# Mutating a minibinder against a Streptomyces nucleotidyltransferase domain-containing protein

The target is a nucleotidyltransferase domain-containing protein from Streptomyces, possibly just one domain of it.

Target sequence: MNATLENTFELFARSISLSQHQLDVALERAKEICQFLSQDTAVQECKITGSMARSTAIQKYSDVDIVVTLNKPSPTTTTPESLTSSLLNILKPTYQEAGISENTVRISFNRGPEVDVIPAIPDATNPTGGPTYKIPSADRTEWNTYAPEERNQNINRKGELLGNNFTQLIKIVKWWSKEHGQPIASYEIENIASSAFPCQMPSITRAIVEFFENAESSSTKRQRSHSALISEARIIANRALQCEQQGDTRGALNHWRILLGDQFAGVVSRNHRTG

Starting binder: HRRDEEEKEEREEYMDYMEELQEYLLEILQELEEMEDMMPDKDRKEYKKMYDLMFELKIDFRELMKEIMR

The two are predicted to dock like this:
Amino acid sequence: MNATLENTFELFARSISLSQHQLDVALERAKEICQFLSQDTAVQECKITGSMARSTAIQKYSDVDIVVTLNKPSPTTTTPESLTSSLLNILKPTYQEAGISENTVRISFNRGPEVDVIPAIPDATNPTGGPTYKIPSADRTEWNTYAPEERNQNINRKGELLGNNFTQLIKIVKWWSKEHGQPIASYEIENIASSAFPCQMPSITRAIVEFFENAESSSTKRQRSHSALISEARIIANRALQCEQQGDTRGALNHWRILLGDQFAGVVSRNHRTG
Amino acid sequence: HRRDEEEKEEREEYMDYMEELQEYLLEILQELEEMEDMMPDKDRKEYKKMYDLMFELKIDFRELMKEIMR
């Protein structure tokens, strides 16, 4: 990968990353919500998790994730749907913008990131990774196992082993996914990236191609439109990589602009003109 | 107002056909990728030319669709 491409992707990854100030504001908001929730006798525990805990948060789209363990649901609230509804009922009187979004209660604010509050039931303690929970599936029809501390440790260990390109890859693909209506969920992006690169990372441009190759070949059941977006992304990224391999830097940047959109195009313009 | 509803319905139908064309173009590119992997060396240059033309067509068409949607 030549210096122009390397610099452009470094600038792009920085441009989509959450600033320290934005992170501090988001974490303060999460602490306030956890303090509120801790006053309710139905709440056992409240913890911040997700991209904010793993340094993979991106601008515009990153939400603060909180996992909330409920103590004693009524005998009729043992389903994933009723647990989610119970959490909404706790939050709604104080947070009027709260609503159910997939398997979370999402709280929207006038400014700053949204907060996703994940309702959970304690499952088992993992002695190496912390507590394990049962959380609703995305359609709230089933229970999924969730081990956020183990996940944090695994992603952080991979970042230390593989270097900055691992974290940048995750951010770049999350940006692409959010810009296209989330054809790949953020946790799935982390899983695919971890599996695709077991012990070393290639260049960021090659890593993006390999990511989409692995996503396209995944056995994950997807909507037809989501599968098409993933295949299209692989084809565009592969074309950009071919241009790079031929020494055609302008052609490579043009194809990356097609894949990554106006935010990437803005970085290319500034890098070219230094203005 | 009735004309506005008819124009909206026609635009939605037109965009549906264009999305179907995008899917077909994608399938063609994927099949060409398989053929390129299997073809004799003497034929690779001609198939690469065909792939490049179909890729450019798909991208230009996608950009046109974006312009139509504003």

Every structure and binding effect described here is predicted by computation, not measured.

## Helix 1 and its neighbors

The first design changes Q to L at position 22, in the binder's first helix, where Q22 only grazes target E232. The predicted effect is negative. The mutant cannot be placed reliably on the target, so there are no contacts to explain why.

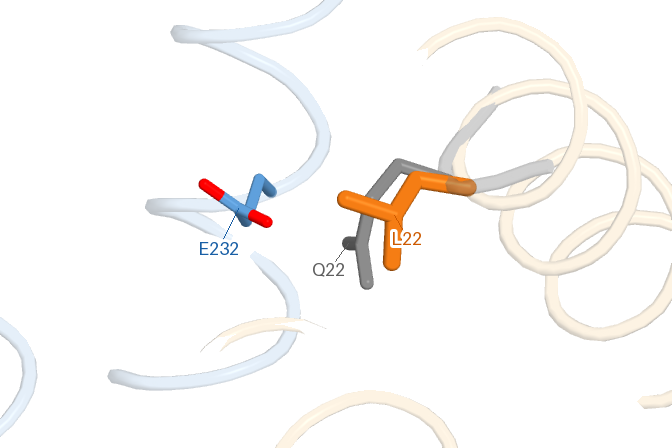
Q to L at position 22 near target E232, overlaid on the parent's pose, with the old side chain gray, the new one orange and target residues blue. The close-ups each come from a single predicted structure, whose polar contacts are dashed; a bond that most other predictions lack is treated as absent in the text.

Next is E to V at position 23, where the glutamate brushes target R224. This design comes out ahead in the prediction and becomes the parent sequence. V23 lightly touches target R224 and A228, and binder R62 gains a hydrogen bond to the backbone of target I258. A small nonpolar group may suit the spot beside A228, though such light contacts explain little.

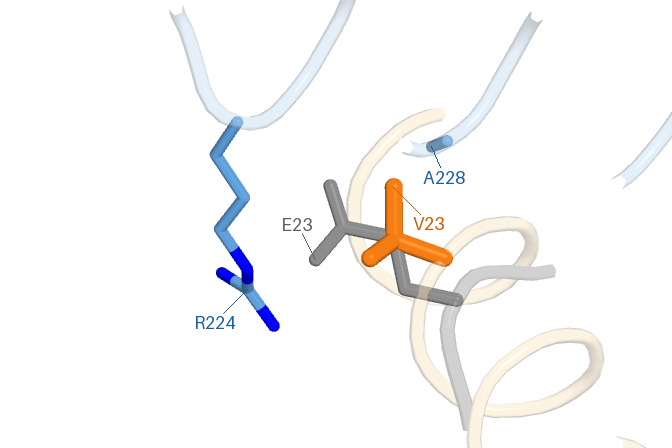
E to V at position 23, with target R224 and A228.

Three mutations follow together: L to V at position 26, E to N at position 36 and D to E at position 52. L26 rests against target A228, S231 and E232, E36 has no lasting contact, and D52, in helix 2, forms a salt bridge with target R239. The result is superior by the score, and all three are kept. V26 and E52 retain the old partners, N36 stays free, and binder V23 and Y24 now settle against target R224, S225 and A228. Perhaps the shorter valine lets helix 1 sit closer, but no mutation is isolated.

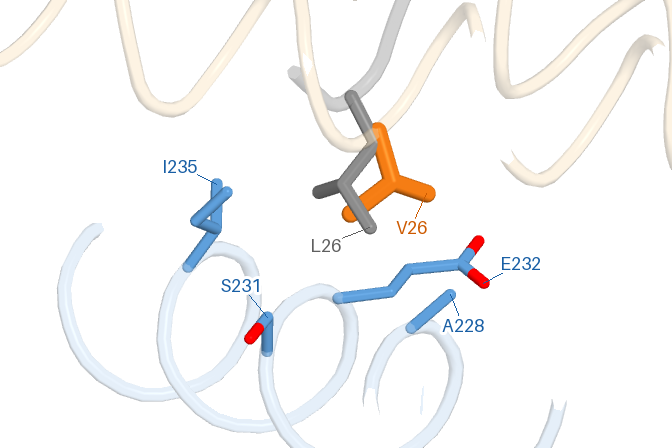
L to V at position 26, with target A228, S231, E232 and I235.

In this parent sequence, Q22 has no steady partner. Changing Q to F at position 22 gives a design expected to be a weaker binder. The ring does reach target A228, L229 and E232, but binder R62 loses its hydrogen bond to the target backbone. The added packing may come at a cost to the fit of helix 2.

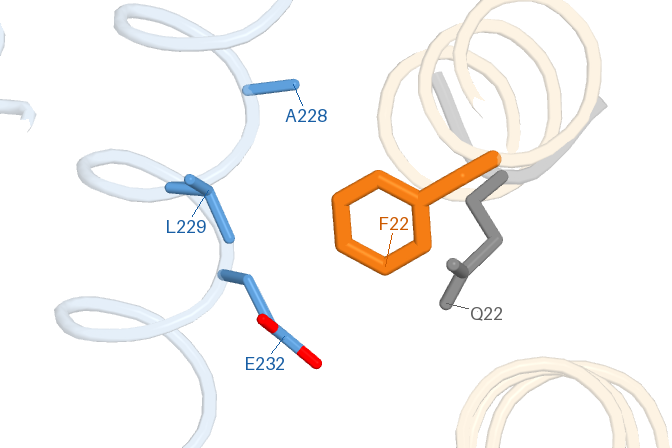
Q to F at position 22, with target A228, L229 and E232.

## Helix 2 across from target I235 and H255

The next design combines F to Y at position 55 with K to A at position 58. F55 lies on target I235, I236, R239 and H255, while K58 pairs with target E232. The predicted effect is positive, and both mutations carry forward. Y55 gives up I236 but hydrogen-bonds to H255. A58 makes no stable contact, and binder Q22 now hydrogen-bonds to E232. Either new bond could help, and the lysine's salt bridge appears dispensable.

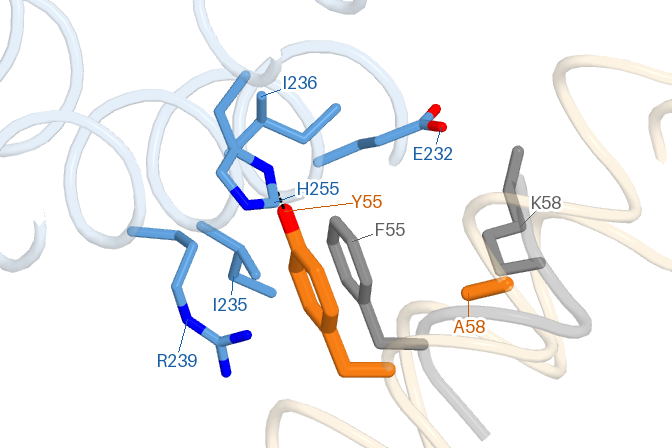
F to Y at position 55 and K to A at position 58, with target E232, I235, I236, R239 and H255.

## The polar edge of helix 1

Now come E to Q at position 27, Q to N at position 30 and E to V at position 33. E27 and E33 form salt bridges with target R224 and R234, respectively, and Q30 hydrogen-bonds to target E216 and S231. The design falls far behind in the prediction, with no trustworthy binding pose. Removing both charges while shortening Q30 probably strips away polar contacts that position the helix.

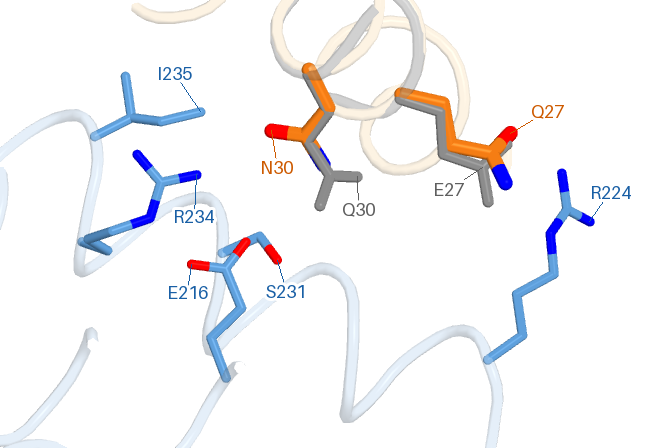
Q to N at position 30 and E to Q at position 27, overlaid on the parent's pose, with target E216, R224, S231, R234 and I235.

Another design has Q to F at position 22, Q to M at position 30 and R to Q at position 70. Q22 and Q30 supply the hydrogen bonds just described, while the terminal R70 stays clear of the target. This one is inferior by the score. F22 covers target A228, L229 and E232 again, M30 leans on target S231, and Q70 remains free. Neither F22 nor M30 replaces the amide's hydrogen bonding, a plausible cost beside the target's glutamates.

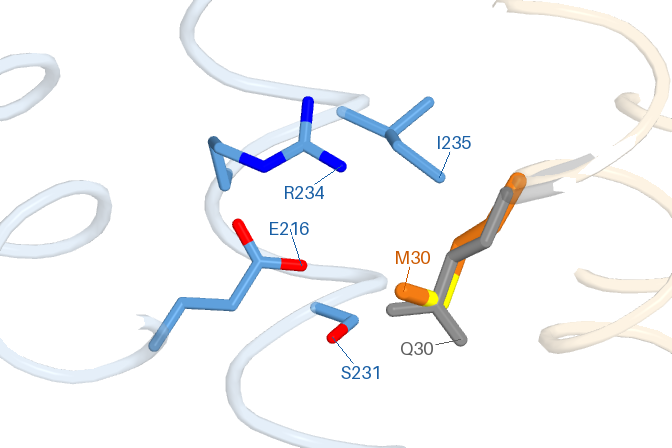
Q to M at position 30, with target E216, S231, R234 and I235.

## Positions 22 and 55

Here the mutations are E to Q at position 12, Q to F at position 22 and Y to I at position 55. E12 has no steady contact, whereas Q22 and Y55 hydrogen-bond to target E232 and H255. A much weaker binder is expected. Q12 stays free, F22 takes its usual spot, and I55 meets only target I236. Both hydrogen bonds vanish and binder V26 loses target S231 and E232, suggesting a poorer fit along both helices.

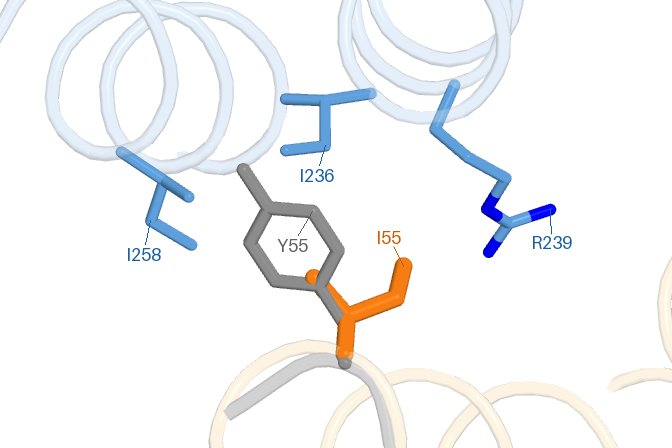
Y to I at position 55, with the old binder overlaid on the new pose, near target I236, R239 and I258.

Pairing Q to F at position 22 with E to D at position 20 alters the partner of target E232 and a residue with no lasting contact. The design comes out behind in the prediction. D20 is also free, and F22 sits as before, while binder Y24, V26 and E63 lose target R224, E232 and R257, respectively. The ring may be nudging the binder away from other contacts.

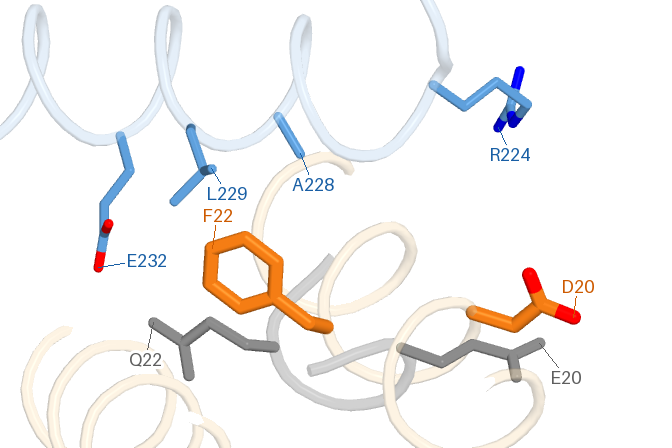
Q to F at position 22 and E to D at position 20, with target R224, A228, L229 and E232.

Q to F at position 22 and Y to I at position 55 return, now with K to E at position 49. Unlike the hydrogen-bonding Q22 and Y55, K49 has no stable partner. The predicted effect is strongly negative. E49 finds no partner either, and I55 touches target I235 and R239 but not H255. The same hydrogen bonds and V26 contacts disappear as in the earlier F22/I55 design, which points toward the shared mutations.

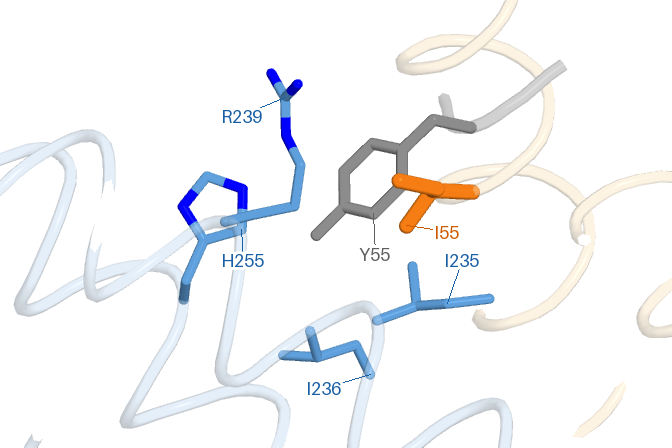
Y to I at position 55, with target I235, I236, R239 and H255.

## Around target E216 and R234

The following design makes Q to E at position 30, E to R at position 33 and E to L at position 63. Q30 bonds to target E216 and S231, E33 pairs with target R234, and E63 with target R257. By the score, it is far inferior. E30 picks up R234 but sits near the negative E216, R33 faces the positive R234, and L63 trades its salt bridge for contact with target I258. Like-charge repulsion is a likely contributor.

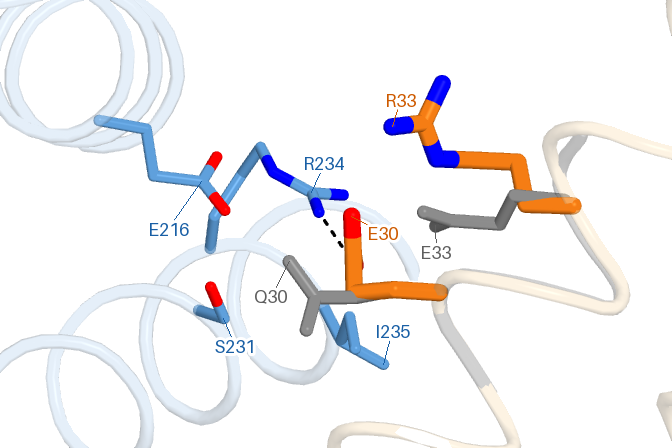
Q to E at position 30 and E to R at position 33, with target E216, S231, R234 and I235.

## Position 59 and its surroundings

I to A at position 59 trims a side chain nestled against target I236 and I258. This design is expected to be a much weaker binder. A59 hardly reaches I258, so it probably leaves a hydrophobic gap that the rest of this parent sequence cannot close.

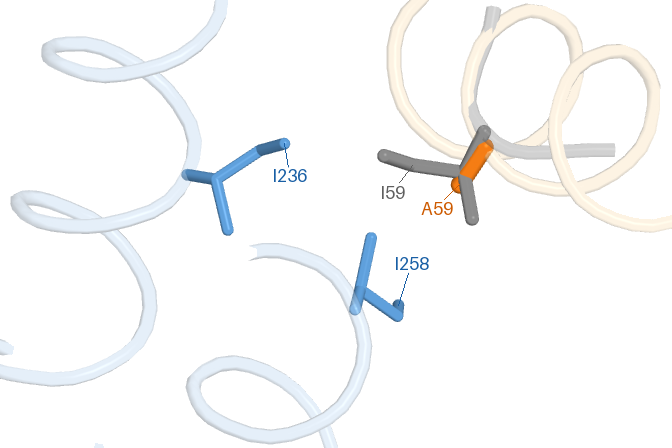
I to A at position 59, with target I236 and I258.

V to H at position 26 comes with I to L at position 59. V26 contacts target A228, S231 and E232, and I59 contacts the two target isoleucines. The prediction puts the design far behind and yields no dependable pose. A polar ring may fit badly in the valine's place, though the leucine's altered shape could also matter.

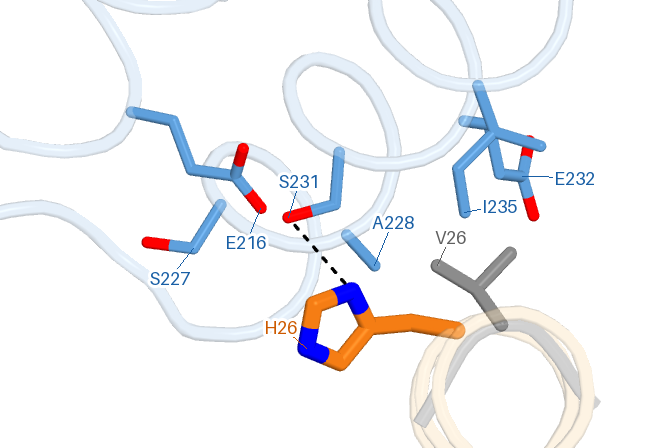
V to H at position 26, with target E216, S227, A228, S231, E232 and I235.

Then come Y to F at position 24, Y to M at position 51 and I to A at position 59. Y24 lies against target R224, Y51 skims target I235 and R239, and I59 meets target I236 and I258. The predicted effect is heavily negative, and no reliable pose emerges. A59 was already costly alone, so this says little about the tyrosines.

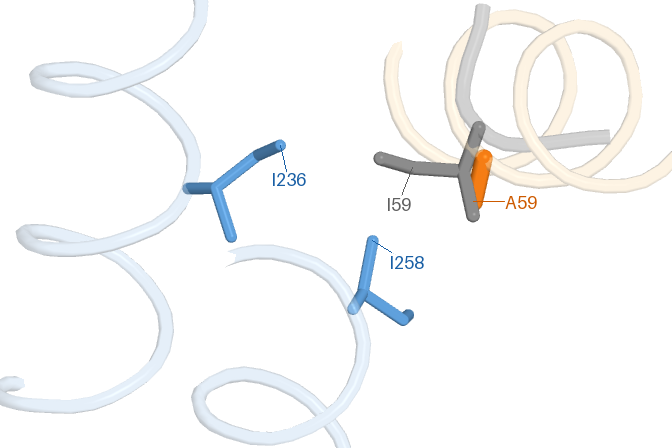
I to A at position 59, overlaid on the parent's pose, with target I236 and I258.

Another combination is Q to F at position 22, Y to I at position 55 and I to A at position 59. It replaces the residues that hydrogen-bond to target E232 and H255, along with the one touching target I236 and I258. This design comes out ahead in the prediction, and all three mutations are kept. F22 covers target A228, L229 and E232, I55 rests on I235 and R239, and A59 grazes E232 and I258. Binder E52 takes over the hydrogen bond to H255, and binder R62 gains one to target H180, although binder K48 now approaches the like-charged R239.

Each of these mutations previously appeared only in losing designs. Shrinking positions 55 and 59 together may let helix 2 settle differently, in a way that accommodates F22.

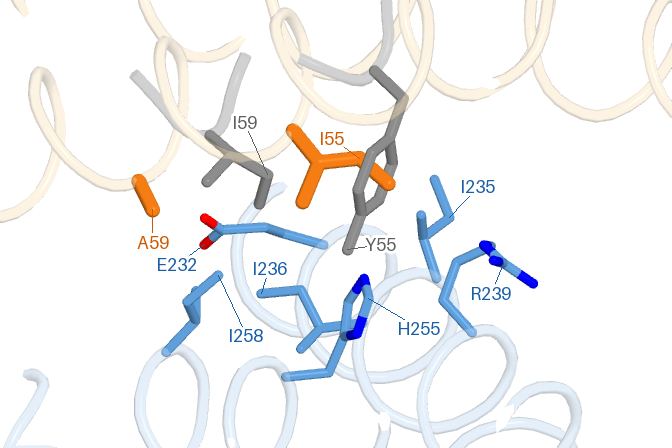
Y to I at position 55 and I to A at position 59, with target E232, I235, I236, R239, H255 and I258.

## The whole interface

That last design is the best overall. It is far superior to the start by the score, and its interface is predicted with confidence.

Final binder: HRRDEEEKEEREEYMDYMEELFVYLVEILQELEEMNDMMPDKDRKEYKKMYELMIELAADFRELMKEIMR

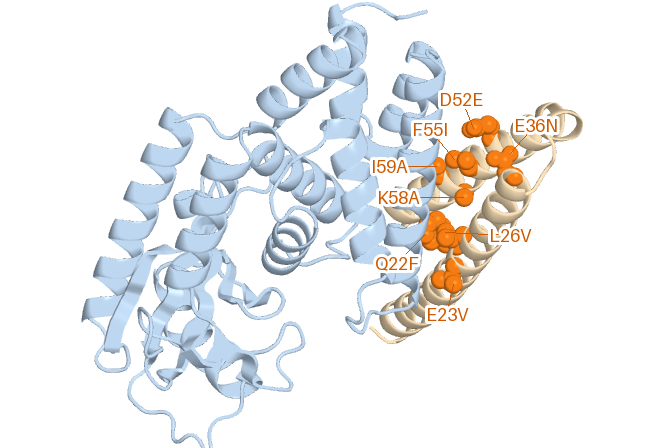
The final complex, with the target pale blue, the binder pale orange and side chains that differ from the start as orange spheres.

On helix 1, the predictions favor compact nonpolar residues at positions 23 and 26, beside target A228. The best design also retains a polar edge, with E27 facing target R224, Q30 bonding to target E216 and S231, and E33 facing target R234.

On helix 2, they favor an acid at position 52 for target R239 and a hydrophobic side chain at position 55 over target I235. R62 stays throughout, ending up against target H180, E232 and the I258 backbone, while position 58 needs no charge.

Positions 22, 55 and 59 are best chosen as a set. Q22/Y55/I59 does well in the predictions and F22/I55/A59 does better, but every mixture tried falls behind. Beyond those mixtures, the predictions argue against stripping the polar edge, placing like charges beside target E216 and R234, and combining H26 with L59.